User: Which surface of the target does this nanobody cover? The target is an eL8/eL30/eS12/Gadd45 domain-containing ribosomal protein from Halolactibacillus alkaliphilus.

Target: MSNEQKILNLVGLATRARCAVFGEDQILKTIRNKEAKLVLLASDIGANTGKTLTDKSIYYGIPCRTFVEEAQLSQAVGKSRRVAVAITDAGFAKKMLSLLD

Starting nanobody: QVQLVESGGGPVEAGGSLRLSCAASGRTSSINYMAWFRQAPGKEREFLSVLSWSDGSTSIADSVKGRFTMSRDPAKITVYLQMNGLKPEDTAVYYCAAYRSRPGGGRGYSIQYPDWGQGTQVTVSS

This is the structural model for those sequences.
Amino acid sequence: MSNEQKILNLVGLATRARCAVFGEDQILKTIRNKEAKLVLLASDIGANTGKTLTDKSIYYGIPCRTFVEEAQLSQAVGKSRRVAVAITDAGFAKKMLSLLD
Amino acid sequence: QVQLVESGGGPVEAGGSLRLSCAASGRTSSINYMAWFRQAPGKEREFLSVLSWSDGSTSIADSVKGRFTMSRDPAKITVYLQMNGLKPEDTAVYYCAAYRSRPGGGRGYSIQYPDWGQGTQVTVSS
């Protein structure tokens, strides 16, 4: 199993455990509150949204990474049009980072 | 490649001050942010501060707010961390980081891992 697929499985688990937040505004709120432990961006996220989430993640010291395209991210969480996710559980975030880094 | 060289660490007495520097060289035109982190023995790396290169604005972690300030010399692609009121708990290796964004090969930003310096030791004695 590829690291990408392992990360996607973890995102799915985090989503079912209510440790994943979607939507630009909601993700920004978790960044400002320091609730976000990792922000994942689809590699095909729109430039404006991608810049906003990246800049705020860096400003608040939250790890931020890109990996798969929107279609793969959406499929992993059983939704559509998901270009970004904030992981709010430190355990999930640490595991995902170890596979990304 | 971006190379980062930290300096200014060393021993200091509690209550004292130090000013750390981090000079960036190499492919510095793509740097959007520079940041300071620290890692005490047996602890995970801790975010301290970040500076946006475009406008010079900074963010400071709550744990050191009021004691640490970050600044830059824009002519030299260099950032500083002024550390005042140092405590034994501030003993750590201090790391500089530089964040580069590459314009995407897709529709959005391609985010790179930050480049890290080798670190400089700060030791605060009582």
């Amino acid at each position: 199993m590829s690291n990408e697929q392992k990360i996607l499985n973890l995102v799915g688990l985090a989503t079912r455990a209510r440790c994943a937040v979607f939507g630009e505004d909601q993700i920004l709120k978790t960044i400002r509150n320091k609730e976000a432990k990792l922000v994942l961006l689809a590699s095909d996220i729109g430039a404006n949204t991608g810049k906003t989430l990246t800049d705020k993640s860096i400003y608040y010291g939250i790890p931020c990474r890109t990996f798969v395209e929107e279609a793969q991210l959406s499929q992993a969480v059983g939704k559509s049009r998901r270009v970004a996710v904030a992981i709010t559980d430190a355990g999930f975030a640490k595991k995902m980072l170890s596979l990304l880094d | 490649q971006v190379q980062l060289v930290e300096s200014g660490g060393g021993p200091v007495e509690a209550g004292g001050s130090l000013r750390l520097s981090c000079a960036a060289s190499g492919r510095t035109s793509s740097i959007n942010y520079m940041a300071w982190f620290r890692q005490a023995p047996g602890k995970e790396r801790e975010f301290l501060s970040v500076l946006s290169w475009s406008d010079g604005s900074t963010s400071i972690a709550d744990s050191v707010k009021g004691r640490f300030t970050m600044s830059r010399d824009p002519a030299k692609i260099t950032v500083y961390l002024q550390m005042n009121g140092l405590k034994p708990e501030d003993t750590a290796v201090y790391y500089c980081a530089a964040y580069r964004s590459r314009p995407g090969g897709g529709r959005g930003y391609s985010i790179q891992y930050p480049d890290w310096g080798q670190g400089t030791q700060v030791t605060v004695s009582s």

Advisor: It covers the target helix carrying Lys51, Asp55, Ile58 and Tyr59, plus the neighboring strand around Thr66. Numbering is sequential along each chain, not an antibody scheme. All structures and binding effects here are model predictions, and experiments could show otherwise.

User: Binder Ser57 grazes target Tyr59, and binder Tyr99 rests on target Ile58. What about Ser57 to Phe with Tyr99 to Trp?

Advisor: The calculation strongly disfavors this variant, finding no reliable pose. The larger rings may crowd the helix.

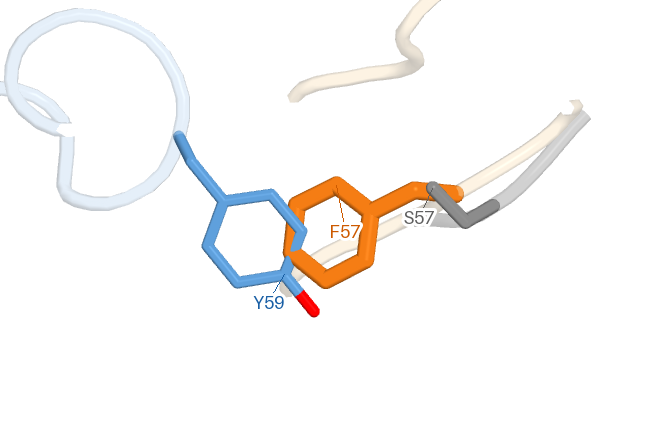
Ser57 to Phe near target Tyr59, with the old side chain gray, the new one orange and the target blue. These views use one predicted model apiece and draw its polar contacts as dashes; the text follows the consensus of the predictions, so the two can differ.

User: And Tyr33 to Trp, Thr58 to Ser and Ile111 to Phe? Tyr33 hydrogen-bonds to target Asp55 and packs against it and Ile58, Thr58 bonds through its backbone to target Tyr59, and Ile111 touches target Thr66.

Advisor: Binding is predicted to be much weaker, with placement uncertain. Trp lacks the hydroxyl that probably serves target Asp55.

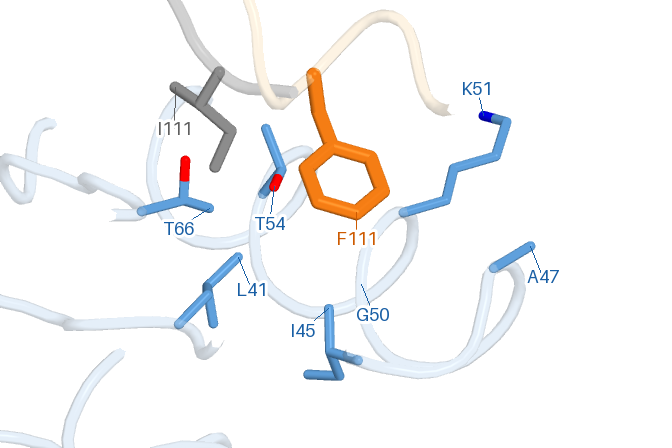
Ile111 to Phe near target Leu41, Thr54 and Thr66.

User: Binder Arg107 brushes target Ser43 and Asp44. Suppose Arg107 to Leu joins Thr58 to Val and Tyr99 to Phe?

Advisor: The modelled interaction gets far weaker, and no dependable pose emerges. Each edit removes a polar group, but their effects cannot be separated.

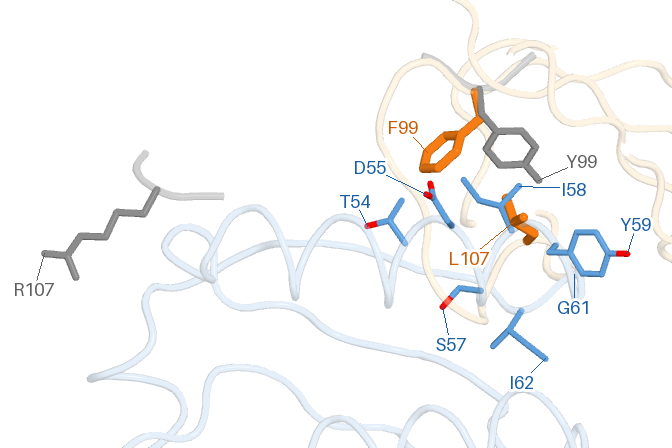
Arg107 to Leu and Tyr99 to Phe, overlaid near target Ile58 and Tyr59.

User: Binder Val50 sits against target Ile58 and Tyr59. How about Val50 to Ile, Tyr99 to Phe and Arg107 to Ser?

Advisor: They are predicted to destabilize the complex greatly. Without a trustworthy pose, crowding at binder position 50 is only a guess.

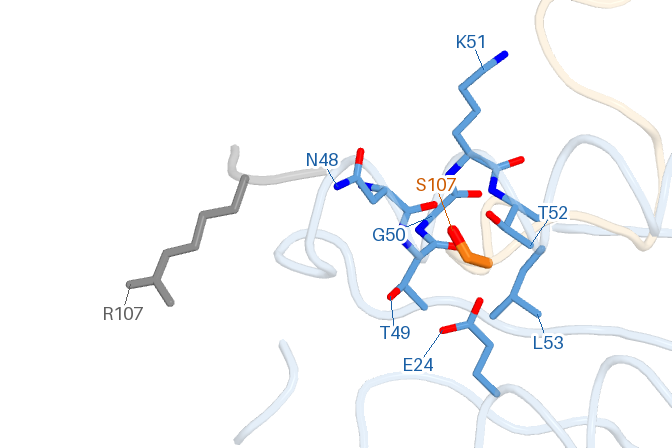
Arg107 to Ser, overlaid near target Asn48 and Lys51.

User: Binder Tyr113 packs on target Arg65 and hydrogen-bonds to target Leu100 and Asp101. What of Tyr113 to Thr, Tyr33 to Arg and Tyr99 to Phe?

Advisor: This variant is predicted to bind more weakly, with no clear placement. Arg could pair with target Asp55, but may pack less well than a ring.

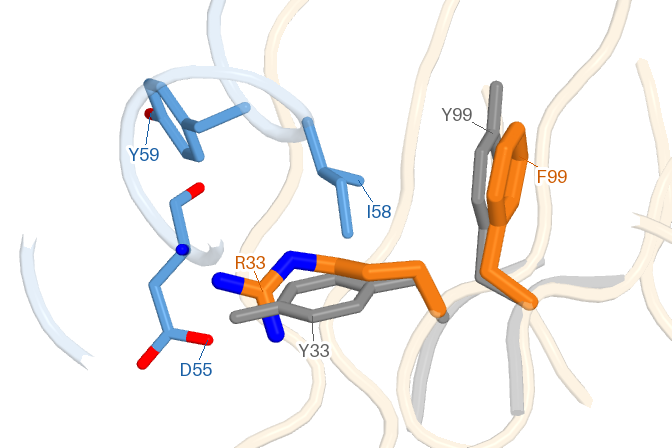
Tyr33 to Arg and Tyr99 to Phe, overlaid near target Asp55 and Ile58.

User: Binder Tyr109 leans on target Lys51. What does Tyr109 to Thr do alongside Ser57 to Phe?

Advisor: The pair is predicted to impair binding severely, leaving the pose unresolved. Thr may be too short to reach the helix.

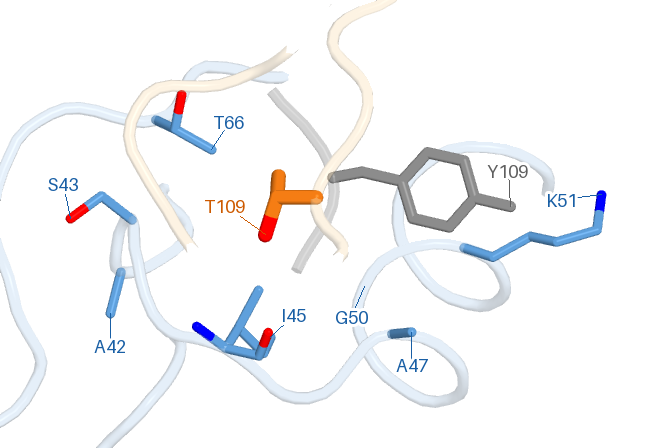
Tyr109 to Thr near target Gly50 and Lys51.

User: Binder Gly106 skims target Ser43, and Gly108 skims target Ser43 through Ile45. What about Gly106 to Ser, Gly108 to Ala and Tyr33 to Val?

Advisor: These are heavily disfavored by the calculation, which settles on no arrangement. Val's side chain cannot hydrogen-bond to target Asp55, one possible cause.

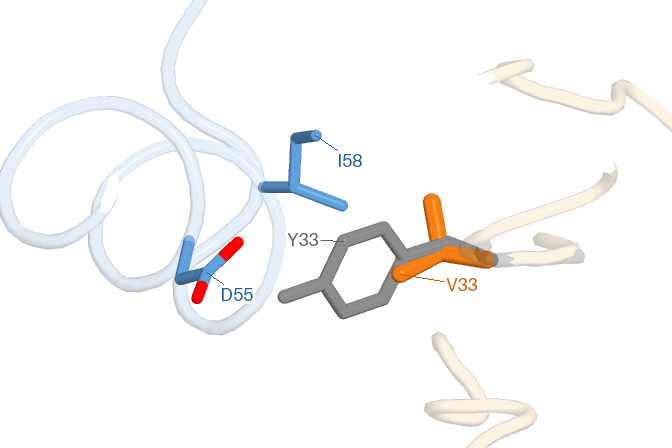
Tyr33 to Val, overlaid near target Asp55 and Ile58.

User: Binder Ser59 packs against target Tyr59 and hydrogen-bonds to its backbone. Consider Ser59 to Val, Val50 to Phe and Gly108 to Leu.

Advisor: Predicted binding weakens sharply, without a credible pose. Losing the serine hydroxyl and adding bulk could both contribute.

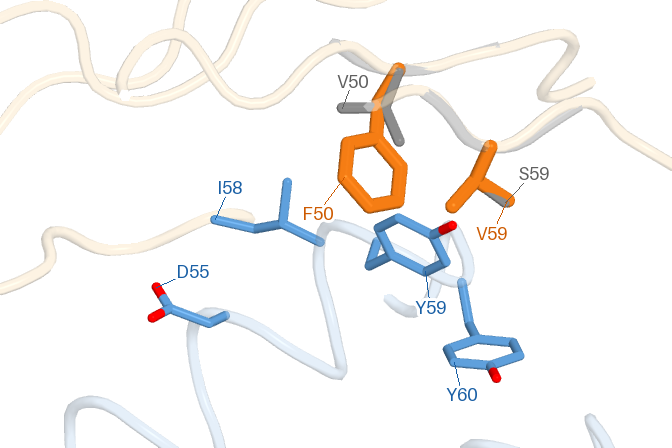
Val50 to Phe and Ser59 to Val, overlaid near target Ile58 and Tyr59.

User: What about Ser59 to Asp, Tyr109 to Phe and Ile111 to Val, which face target Tyr59, Lys51 and Thr66 respectively?

Advisor: The modelled interaction gets weaker, and the docking is uncertain. Charged Asp cannot donate a hydrogen bond as Ser does, which may matter.

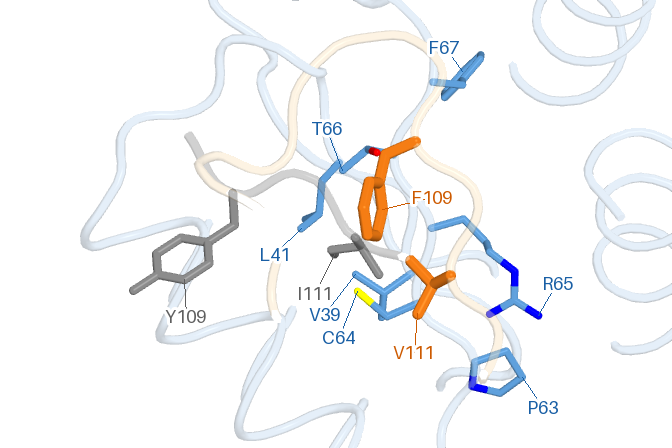
Tyr109 to Phe and Ile111 to Val, overlaid near target Arg65 and Thr66.

User: And Tyr99 to Trp, at target Ile58, with Arg107 to Pro and Gly108 to Arg, near target Ser43?

Advisor: A large destabilization of the complex is predicted, with no firm pose. Pro might distort the binder's CDR3 loop.

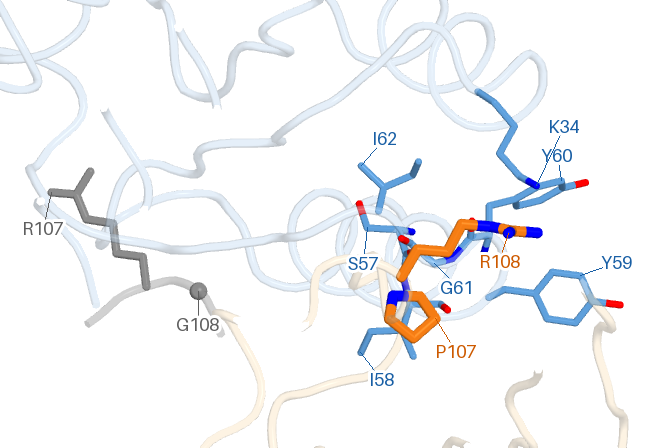
Arg107 to Pro and Gly108 to Arg, overlaid near target Ile58 and Tyr59.

User: Binder Pro103 has no lasting target contact. What happens with Pro103 to Tyr, Tyr33 to Arg and Arg107 to Tyr?

Advisor: The variant is predicted to bind far more weakly and cannot be placed reliably. Losing the binder's Tyr33 is again a suspect.

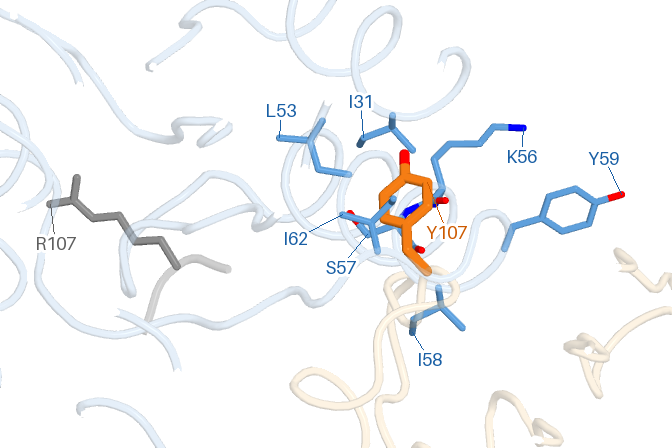
Arg107 to Tyr, overlaid near target Ile58 and Tyr59.

User: What about Arg107 to Gln and Gly108 to Asp, both near target Ser43, with Ile111 to Val, at target Thr66?

Advisor: This variant is favored by the calculation and becomes the parent sequence. The pose shifts: Gln107 only brushes target Ser43, while Asp108 and Val111 make no steady contact. Binder Gln112 now packs on target Ile58 and Pro63 and bonds to the target's Ile62 backbone, while binder Tyr113 leaves target Arg65. The benefit may therefore be indirect, through loop shape.

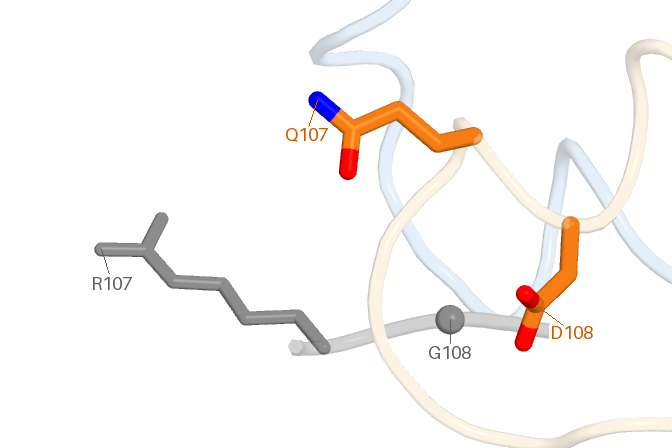
Arg107 to Gln and Gly108 to Asp, with no target residue close enough to draw.

User: Now binder Tyr99 touches target Thr54 and Ile58, Tyr109 touches target Thr66, and Tyr113 grazes target Ile58. How do Tyr99 to Trp, Tyr109 to Trp and Tyr113 to Asn fare?

Advisor: They are predicted to impair binding, and the pose becomes doubtful. The indole rings may be too bulky.

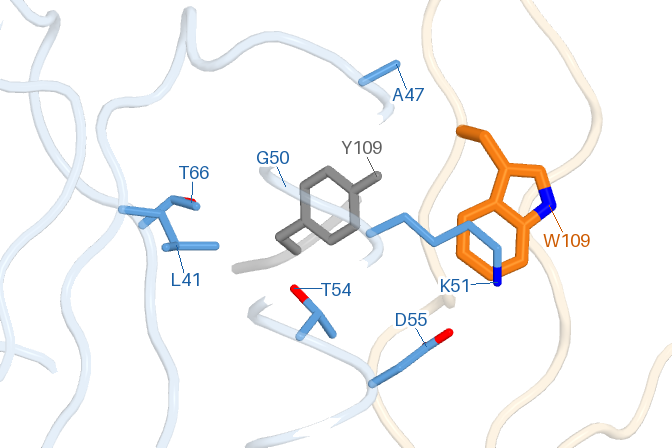
Tyr109 to Trp, overlaid near target Lys51, Thr54 and Thr66.

User: Binder Gly104 lacks steady contact, and Ser110 grazes target Arg65. What about Gly104 to Tyr, Ser110 to Pro and Tyr113 to Thr?

Advisor: This variant is predicted to bind much more tightly and is the new parent sequence. In a shifted pose, Tyr104 bonds to the target's Ser43 backbone and packs on its Ala47. Pro110 lies against target Thr54, Asp55 and Ile58, and Thr113 against target Arg65.

Binder Gln112 gives up its recent contacts, but binder Tyr33 regains target Asp55, binder Phe47 meets target Tyr60, and binder Gln107 bonds to target Asn48. Pro may stiffen the loop while Tyr extends its reach, though no edit is isolated.

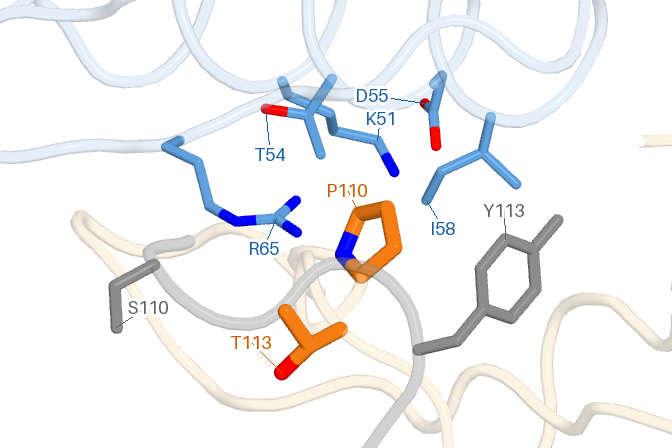
Ser110 to Pro and Tyr113 to Thr near target Thr54, Ile58 and Arg65.

User: Binder Gln107 also packs on target Lys51, to which Asp108 makes a backbone hydrogen bond. What of Gln107 to Tyr, Asp108 to Gly and Tyr33 to Arg?

Advisor: The modelled interaction gets much weaker, with no convincing pose. The bonds to target Asn48 and Asp55 may both be lost.

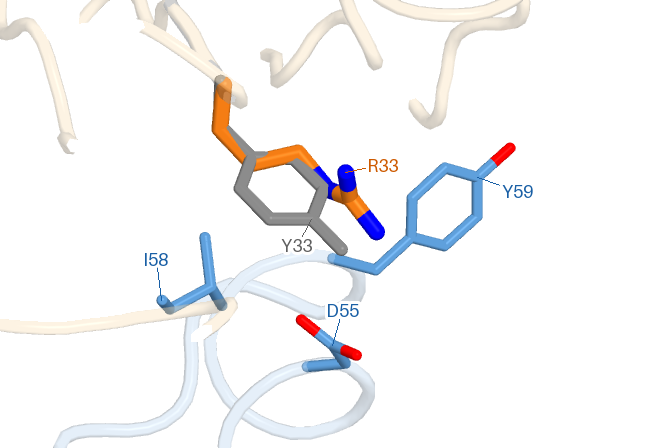
Tyr33 to Arg, overlaid near target Asp55 and Ile58.

User: Binder Arg100 makes no steady contact, and Val111 just reaches target Ile58. And Arg100 to Leu with Val111 to Ala?

Advisor: The pair is predicted to stabilize the complex, so both enter the parent sequence. Leu100 stays off the target, Ala111 still grazes target Ile58, and binder Asp108 loses its bond to target Lys51. These contacts do not explain the gain.

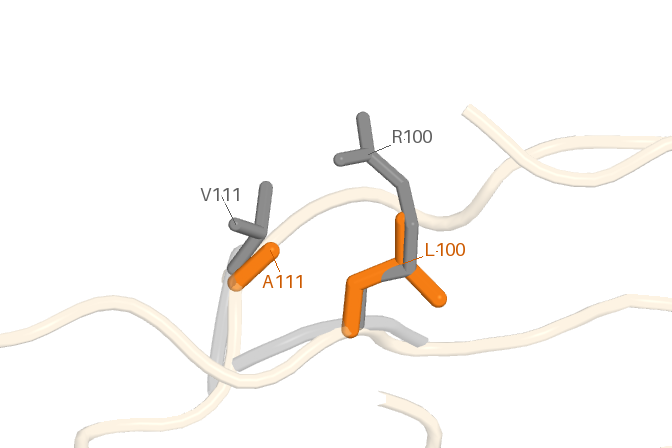
Val111 to Ala and Arg100 to Leu, with no target residue close enough to draw.

User: What about Thr58 to Leu and Ser59 to Ile, both bonded to target Tyr59, plus Tyr99 to Lys, at target Ile58?

Advisor: The calculation strongly disfavors them and yields no secure pose. Ile lacks the serine's hydroxyl, and Lys may suit the hydrophobic contact poorly.

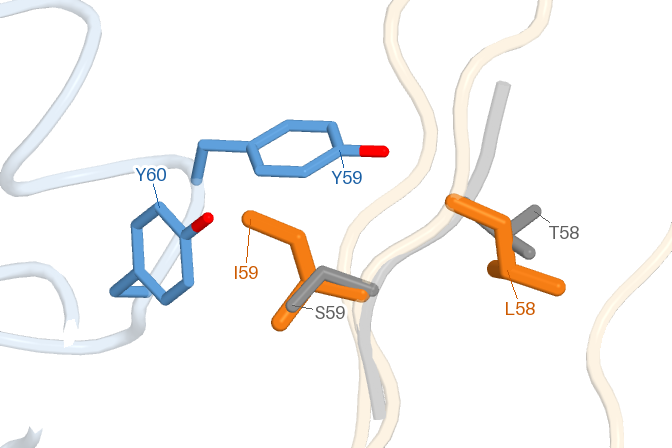
Ser59 to Ile and Thr58 to Leu, overlaid near target Tyr59 and Tyr60.

User: Binder Tyr109 now packs on target Gly50, Lys51 and Thr54, bonding to Thr54 and the Gly50 backbone. What about Tyr109 to Arg with Ser57 to Thr, beside target Tyr59?

Advisor: Predicted binding is essentially unchanged, so the parent sequence stays. Arg109 keeps the contacts with target Gly50 and Lys51 but loses Thr54, while Thr57 packs on target Tyr59. Loss and gain may cancel.

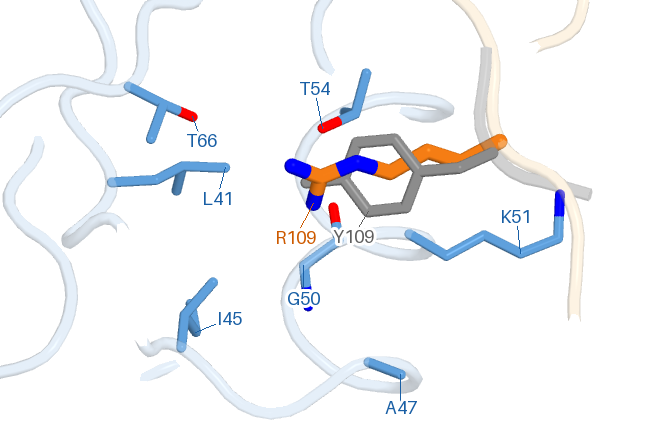
Tyr109 to Arg near target Gly50, Lys51 and Thr54.

User: And Tyr33 to Lys, Gln107 to Glu and Pro110 to Phe, at target Asp55, Asn48 and the Thr54–Ile58 patch respectively?

Advisor: They are predicted to impair binding greatly, leaving placement unclear. Phe may not fit where compact Pro sits.

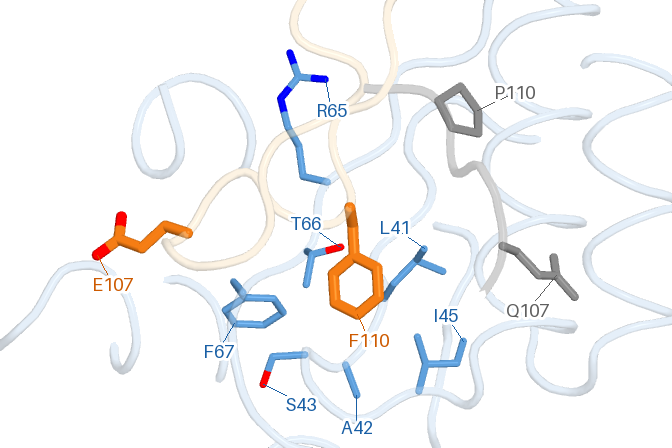
Pro110 to Phe and Gln107 to Glu, overlaid near target Ser43, Arg65 and Thr66.

User: Which design is best overall, and what does this target want?

Advisor: The best carries binder Leu100, Tyr104, Gln107, Asp108, Pro110, Ala111 and Thr113. It is predicted to bind far more tightly than the start, with a confidently modelled interface.

Final nanobody: QVQLVESGGGPVEAGGSLRLSCAASGRTSSINYMAWFRQAPGKEREFLSVLSWSDGSTSIADSVKGRFTMSRDPAKITVYLQMNGLKPEDTAVYYCAAYLSRPYGGQDYPAQTPDWGQGTQVTVSS

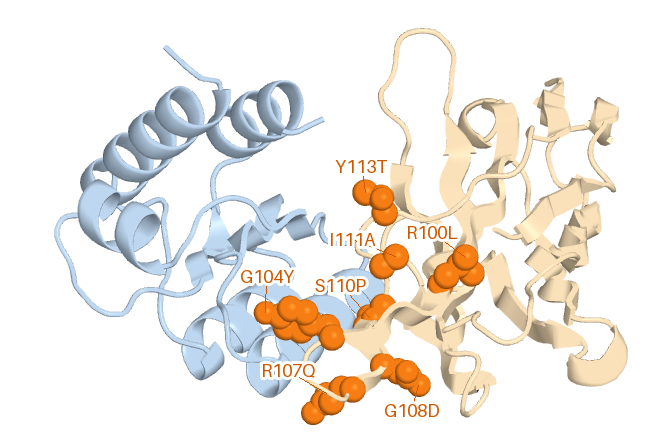
The whole final complex, target pale blue and binder pale orange, with changed side chains as orange spheres.

The predictions favor binder Tyr33 and Tyr99 around target Ile58, with Tyr33 bonding to target Asp55. Small binder residues Val50, Thr58 and Ser59 meet target Tyr59, the latter two through hydrogen bonds. In the framework, binder Phe47 covers target Tyr60 and Gly61, while acidic Glu44 and Asp62 pair with target Lys94 and Lys34.

In CDR3, they favor compact Pro110 against the helix, Tyr104 bonding to the target's Ser43 and Ile45 backbone, Gln107 at target Asn48, and a long hydrogen-bond donor at position 109 for target Gly50. Polar Gln112 and Thr113 cover the strand at target Arg65 and Thr66.

Avoid replacing binder Tyr33, Val50, Thr58, Ser59 or Tyr99: every variant that does so is disfavored by the calculation. Since edits always come in groups, that warning is an inference about each position.